# Side-chain chemistry of a minibinder against a Myxococcia response regulatory domain

This site mixes hydrophobic side chains with polar and charged ones, on helices bordered by a glycine-containing loop. A partner must cover the nonpolar surface without stranding the polar groups. The target is a response regulatory domain-containing protein from Myxococcia, and the binder is an 85-residue helical miniprotein. All structures are computed models, and every binding outcome is predicted from them rather than measured.

Target sequence: MNVNVATERKSLKVLIVEDTKTITNLLQVYLMGWGLEFVDAPNGAVGLNKAREFKPDLIISDVQMPEMDGFALCAAVRADSNLHDTPFMLLTSLKDDASRKKGQLVGASAFLNKPVSVDDLRSKVRDMLKLPATK

Starting binder: MLRELIERFLEIMQAMFEILMMMFERLMEVAEEMRHHHHHHEHEEEYEALLEEFVRAVRKAFDAFKNMLYEIFMEELEEELRRRQ

Computed backbone of the complex, before any changes:
Amino acid sequence: MNVNVATERKSLKVLIVEDTKTITNLLQVYLMGWGLEFVDAPNGAVGLNKAREFKPDLIISDVQMPEMDGFALCAAVRADSNLHDTPFMLLTSLKDDASRKKGQLVGASAFLNKPVSVDDLRSKVRDMLKLPATK
Amino acid sequence: MLRELIERFLEIMQAMFEILMMMFERLMEVAEEMRHHHHHHEHEEEYEALLEEFVRAVRKAFDAFKNMLYEIFMEELEEELRRRQ
């Protein structure tokens, strides 16, 4: 905890792709305390453009979105030569087990069930970004 | 229904408050270290970064709180209008 000075060199960037601003803000608050920089996008198309522009260290995306859903976004990220290794987490409902299998097929790195638990989210993000434990 | 929405709201508030308290405690720890070590430059930069992140966290939590309350009240209004049919 007292060694967070190491993050001064470069803040890790998290892109959140979610069409509801309230949920976007909630996810960002849940992930505070590590000095992360947040970029948000309201849909998959904007999310892909921002992923290309900002080269995030992690992408968190809802599955169900209009136009370009989270699966299509993940597939596009995996097909991009500059982004194909980017950790990608999908937020999915408990009733969507077929969606979990589809996410694995498109190359998602992790899944989190809705409603999002702060402890589960922080644990998965900490592990994916190699962040220090916090209280 | 409305009870379930309120219960989820309260759970989310508690989770956000725990994060804010964790950040506040860290901020106070750094402030105490600055007082003990005569304001070393490294501690000042850490304090400023933590304060900036804490202020952002408070703003986002407040916005989420307001929007969730609005959604709860709009759900109650929708229920009321449905009953009048």
């Amino acid at each position: 905890m007292n060694v967070n000075v190491a993050t001064e060199r470069k803040s890790l960037k998290v892109l959140i792709v979610e069409d509801t601003k309230t949920i976007t803000n909630l996810l960002q608050v849940y992930l505070m305390g590590w000095g992360l920089e947040f970029v948000d996008a309201p849909n998959g198309a904007v999310g892909l453009n921002k992923a290309r522009e900002f080269k995030p260290d992690l992408i968190i995306s809802d599955v169900q979105m209009p136009e370009m859903d989270g699966f299509a976004l993940c597939a596009a990220v995996r097909a991009d030569s500059n982004l194909h290794d980017t950790p990608f987490m999908l937020l999915t409902s408990l009733k969507d087990d077929a969606s979990r299998k589809k996410g694995q097929l498109v190359g998602a790195s992790a899944f989190l069930n809705k409603p999002v638990s702060v402890d589960d989210l922080r644990s998965k993000v900490r592990d994916m970004l190699k962040l220090p434990a916090t209280k | 229904m409305l009870r379930e929405l309120i219960e989820r709201f309260l759970e989310i508030m508690q989770a956000m408050f725990e994060i804010l308290m964790m950040m506040f405690e860290r901020l106070m720890e750094v402030a105490e270290e600055m007082r003990h070590h005569h304001h070393h430059h490294e501690h000042e930069e850490e304090y400023e970064a933590l304060l900036e992140e804490f202020v952002r966290a408070v703003r986002k939590a407040f916005d989420a709180f307001k929007n969730m309350l609005y959604e709860i009240f709009m759900e109650e209004l929708e229920e009321e209008l449905r009953r009048r049919q």

Substitutions are always in the binder. Each design is built on, and compared with, the best so far, called the working design.

## The flank of helix 1 and the face of helix 2

Design 1 makes E25→I + R26→Y in helix 1, where neither original residue has a steady target contact. The variant is predicted to bind far less tightly than the working design and is dropped. It has no reliable pose, so contacts cannot explain the loss.

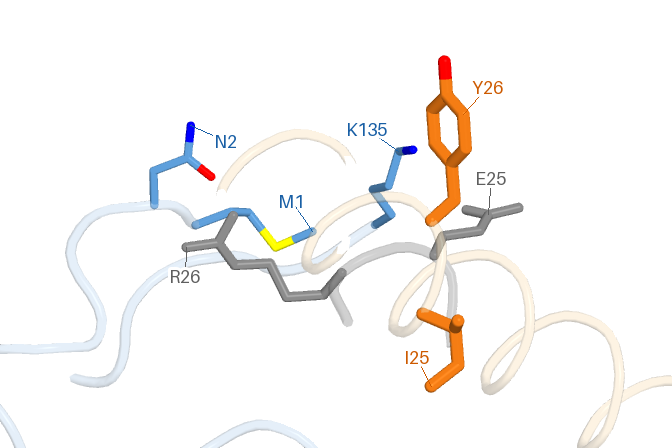
E25→I + R26→Y overlaid on the earlier pose near target M1, N2 and K135, with old side chains gray, new ones orange and target residues blue. Throughout, dashed lines are the polar contacts of just the one model drawn; a bond that most other predictions lack is treated as absent in the text.

Design 2 makes A57→E + A64→M in helix 2. A57 rests against target M32, while A64 grazes target T22 and N25. Predicted engagement is much weaker, and the pair is discarded. No dependable pose emerges, and either larger side chain might crowd the interface.

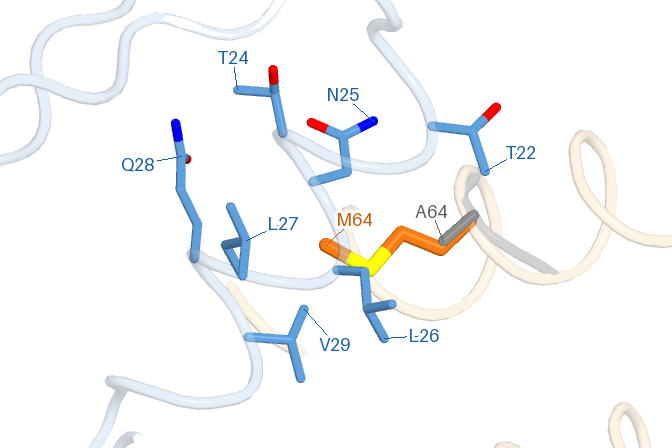
A64→M overlaid on the earlier pose, with target T22, N25, L26 and V29.

Design 3, E29→D, shortens a helix 1 residue that brushes target K135. The modelled grip is looser, so E29 stays. The pose is uncertain, but aspartate's shorter reach or poorer helix propensity could matter.

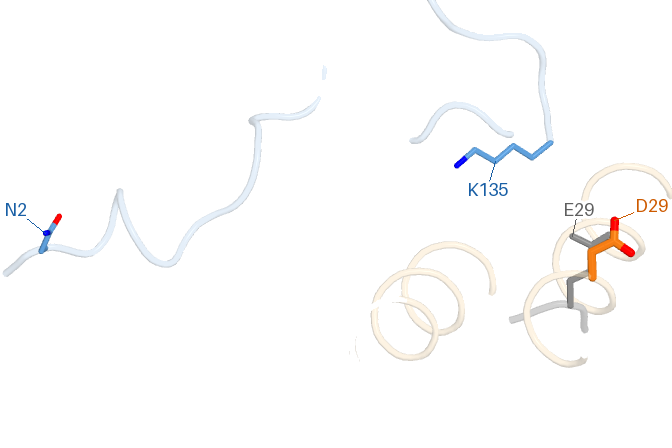
E29→D with target N2 and K135.

Design 4 combines R26→Q + A61→I. R26 has no steady partner, whereas A61 in helix 2 packs against target V29. The variant is expected to bind far less tightly and is set aside. Its placement is unresolved, and the two effects cannot be separated from this design alone.

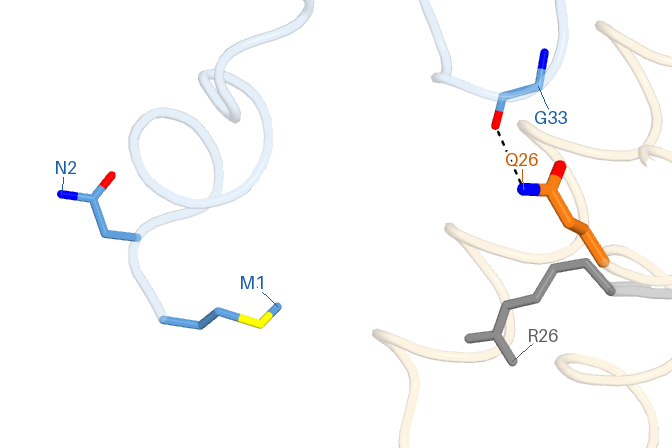
R26→Q with target M1, N2 and G33.

Design 5 makes R26→Q by itself. It is predicted to engage the target less strongly, again without a trustworthy pose, and R26 is retained. Contacts do not explain this, but the larger loss in design 4 suggests that branched isoleucine adds a penalty beside target V29.

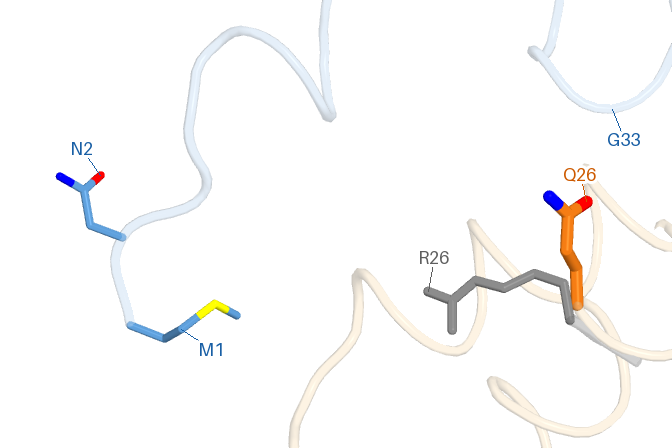
The single R26→Q substitution with target M1, N2 and G33.

Design 6, E25→L, replaces a glutamate that has no lasting contact. The predicted grip is about the same, and the working design stands. L25 also finds no partner, although binder M22 gains packing on target R122. Position 25 thus seems to tolerate a hydrophobic residue, which points to R26→Y, or to isoleucine's branching, in design 1.

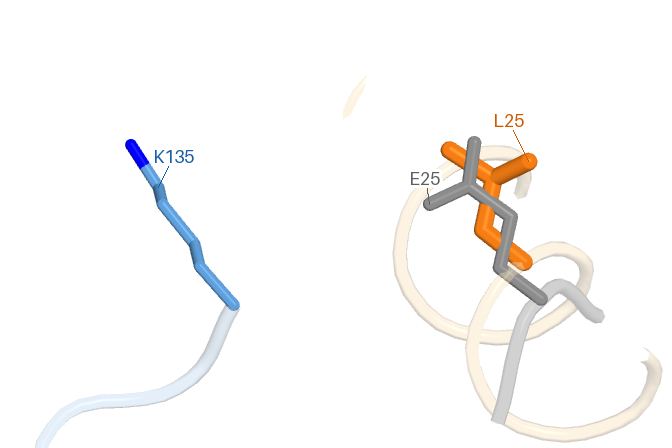
E25→L with target K135.

Design 7, A57→R, replaces the alanine against target M32. The variant is expected to bind far less tightly and is rejected. No credible pose is found. Both charges have now fared poorly here, glutamate as part of a pair, suggesting too little room for a long, charged side chain.

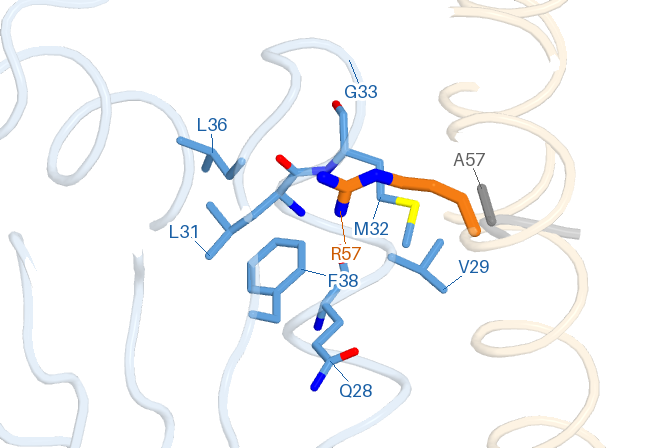
A57→R overlaid on the earlier pose, with target Q28, V29, M32 and G33.

## The patch around target L26, V29 and Y30

Design 8, M16→S, alters a helix 1 methionine that packs on target L26, V29 and Y30. Predicted engagement is stronger, and this becomes the working design. S16 only skims those residues, while binder A64 now packs on target L26. Removing bulk may let helix 2 settle closer.

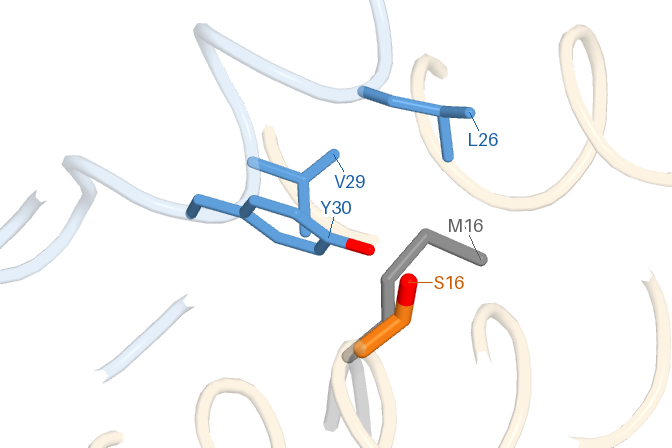
M16→S with target L26, V29 and Y30.

Design 9 makes S16→W + M23→L in helix 1. S16 lightly touches that same patch, and M23 lies against target M32 and G33. The computed grip is far looser, so neither is kept. There is no reliable pose. Tryptophan may overfill position 16, although the loss of M23 could also contribute.

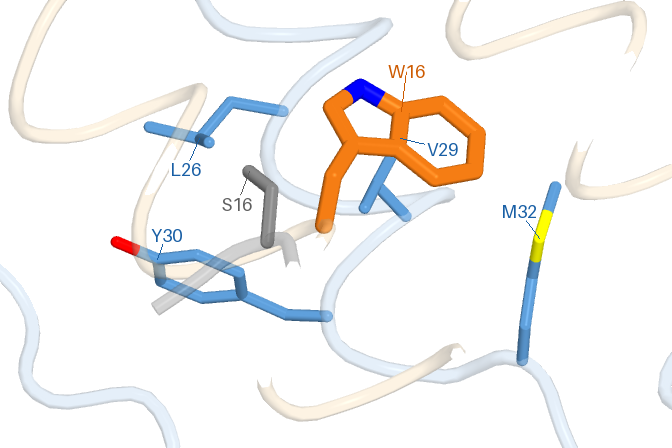
S16→W with target L26, V29, Y30 and M32.

Design 10 makes A57→T + D63→S, at the alanine against target M32 and a helix 2 aspartate that grazes target N25. The variant is predicted to bind far less tightly and is dropped. Its pose is undetermined. Even threonine may be too large at position 57, but D63→S could share the blame.

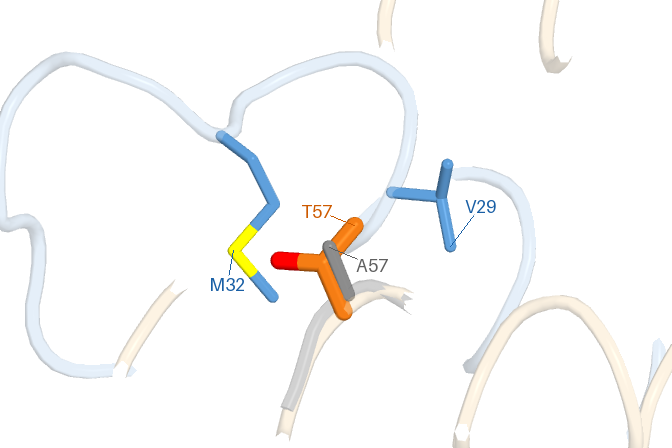
A57→T overlaid on the earlier pose, with target V29 and M32.

Design 11 makes I12→T + E18→Q in helix 1. I12 packs on target L26, and E18 has no steady contact. The variant engages the target more strongly in the model, and both substitutions join the working design. T12 keeps the packing, while Q18 hydrogen-bonds to target D119. An amide plausibly suits that carboxylate better than another negative charge, though neither substitution is tested alone.

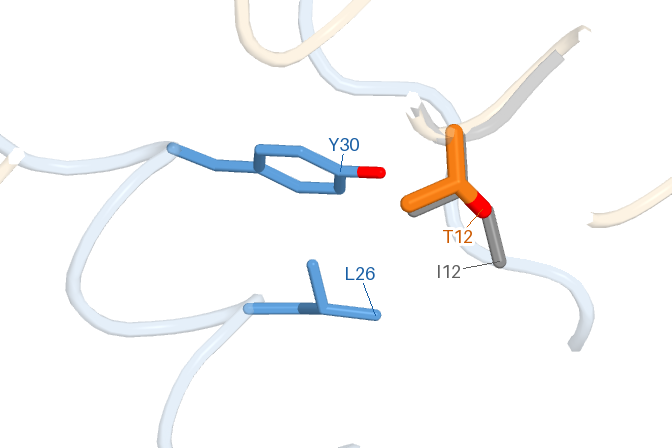
I12→T with target L26 and Y30.

## Around target Q28 and M32

Design 12 makes V30→L + K60→L. V30 in helix 1 has no steady partner. K60 in helix 2 packs on target N25, Q28 and M32 and hydrogen-bonds to Q28. The predicted grip is tighter, and both are carried forward. L60 still packs on target N25 and Q28 but gives up the other contacts, while L30 makes none. Leucine may avoid the cost of partly burying a charge at position 60, or stabilize the helix at position 30.

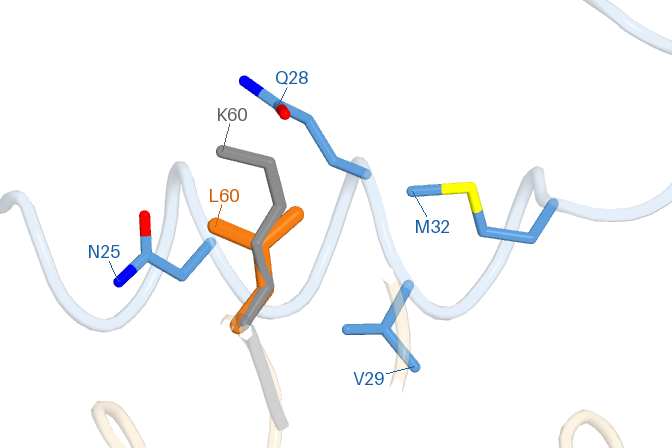
K60→L with target N25, Q28, V29 and M32.

Design 13 makes S16→A + R56→N. S16 skims target L26, V29 and Y30, and R56 in helix 2 brushes target M32. The variant is expected to bind far less tightly and is discarded. A16 grazes only target V29, and N56 has no steady contact. Binder I19 gains target M32, but binder A61 loses target V29. Small size alone may not suffice at position 16, or asparagine may disturb helix 2.

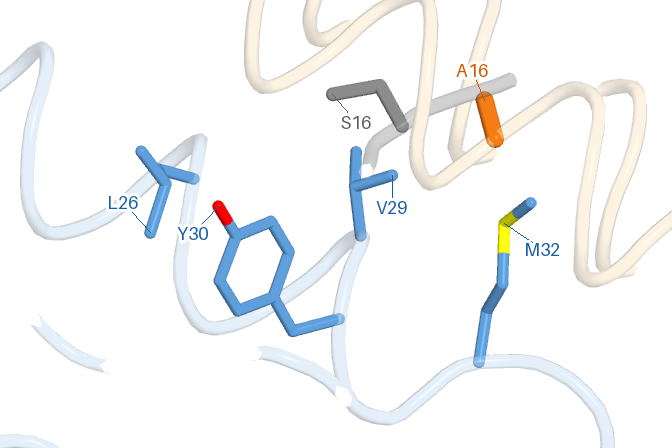
S16→A with target L26, V29, Y30 and M32.

Design 14, R56→M, changes only the arginine that brushes target M32. Predicted engagement is about as strong as before, so R56 stays. M56 packs on target M32 with no clear benefit. Arginine's charge appears dispensable, and a long, helix-favoring side chain may be enough.

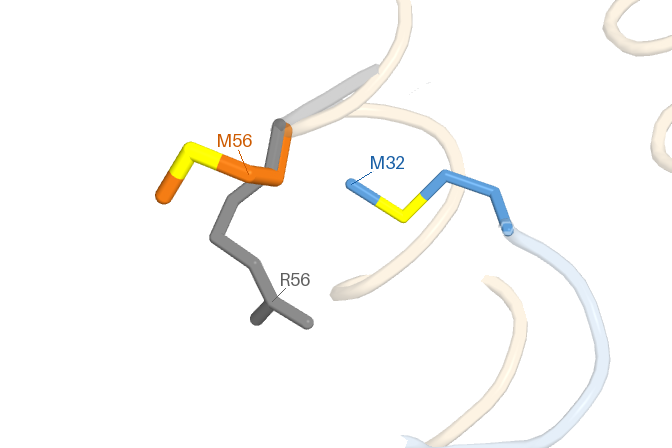
R56→M with target M32.

## Target T22 and the edge of helix 1

Design 15, M68→V, shortens a helix 2 residue that packs on target T22. The modelled grip is far looser, and M68 is retained. V68 hardly reaches that threonine, although binder N67 gains packing there, and binder E53 loses its hydrogen bond to the target W34 backbone. Valine is probably too short, and its branching suits helices poorly.

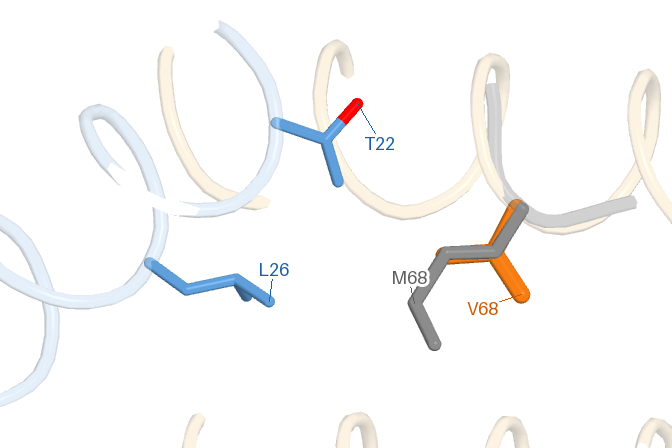
M68→V with target T22 and L26.

Design 16 makes R26→E + E33→L at helix 1 positions without steady contacts. The variant is predicted to bind far less tightly and is rejected. Neither new residue finds a partner, yet the pose shifts. Binder R8, T12 and I19 gain target L26, V29 and M32, respectively, while binder I19, M22 and M23 lose target V118, R122 and M32. The cause seems indirect, perhaps altered charge balance.

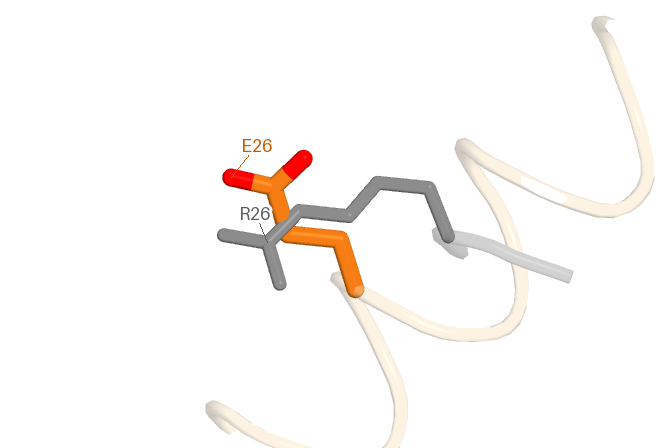
R26→E, with no target residue close enough to be drawn.

Design 17 makes E29→Q + M68→F. E29 now has no steady contact, and M68 packs on target T22. Predicted engagement is weaker, so neither is adopted. Q29 makes no contact, F68 keeps the packing, and binder I19 and N67 gain target M32 and T22, respectively. These contacts do not explain the decline, though a rigid ring may adapt less well than methionine.

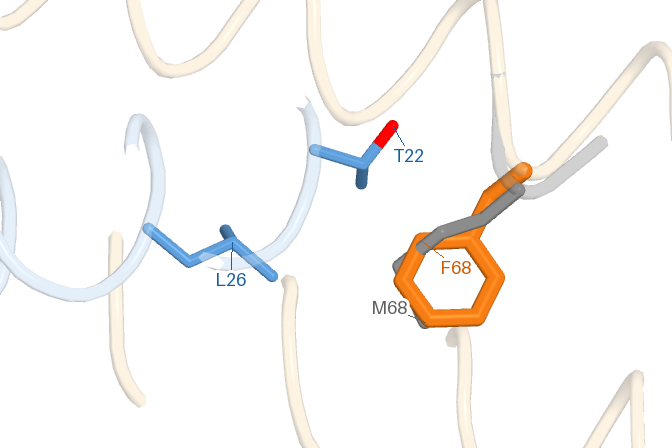
M68→F with target T22 and L26.

Design 18 makes Q18→N + M23→Y. Q18 hydrogen-bonds to target D119, and M23 packs on target M32 and G33. The computed grip is far looser, and the pair is dropped. N18 loses the hydrogen bond, and Y23 retains only target G33. Binder A15, I19 and M22 lose target Y30, V118 and R122, respectively. Asparagine may be too short, or tyrosine may lever helix 1 away.

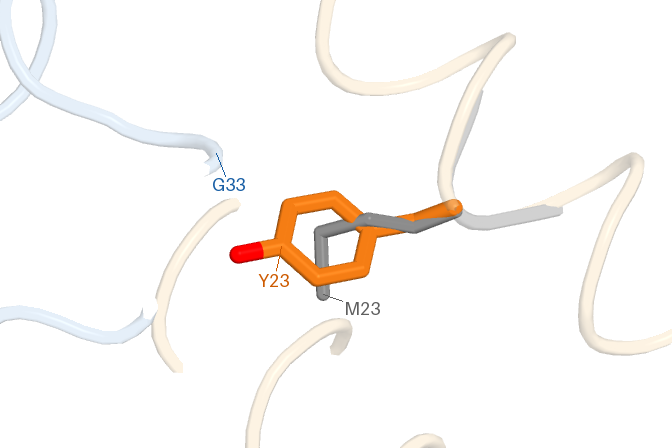
M23→Y with target G33, the old binder overlaid on the new pose.

## The interface as a whole

Design 12 is the best overall, carrying I12→T + M16→S + E18→Q + V30→L + K60→L. It has a confidently modelled interface and is predicted to bind far more tightly than the starting binder.

Final binder: MLRELIERFLETMQASFQILMMMFERLMELAEEMRHHHHHHEHEEEYEALLEEFVRAVRLAFDAFKNMLYEIFMEELEEELRRRQ

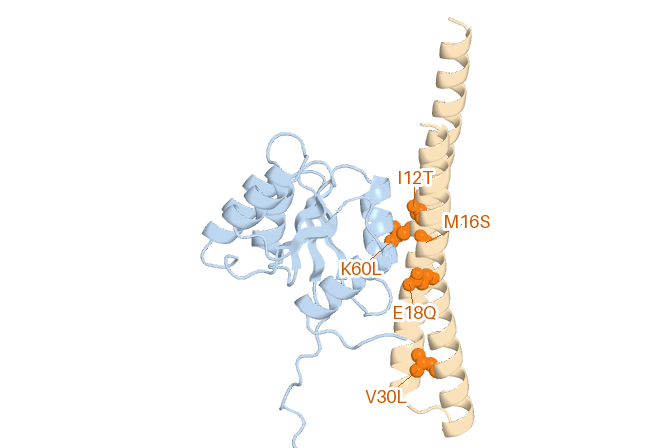
The final complex, with the target pale blue, the binder pale orange and side chains that differ from the start as orange spheres.

The predictions favor close packing by modest side chains over the target's hydrophobic center. On binder helix 1, T12 meets target L26, serine is preferred to methionine at 16, and A15 and I19 cover target Y30 and V118. On helix 2, alanines at 57, 61 and 64 face target M32, V29 and L26.

Around this center, longer side chains are favored. Binder M22 meets target R122, M23 meets target M32 and G33, L60 lies along target N25 and Q28, and M68 reaches target T22. Hydrogen bonds join binder Q18 to target D119, binder N67 to target T22, and binder E53 to the backbone of target G33, W34 and G35.

The predictions argue against bulk at binder positions 16, 57 and 61, valine at 68, and aspartate at 29. More tentatively, since the evidence comes from paired substitutions, they discourage shortening Q18 or replacing M23. They also favor keeping R26, although it has no steady contact with the target.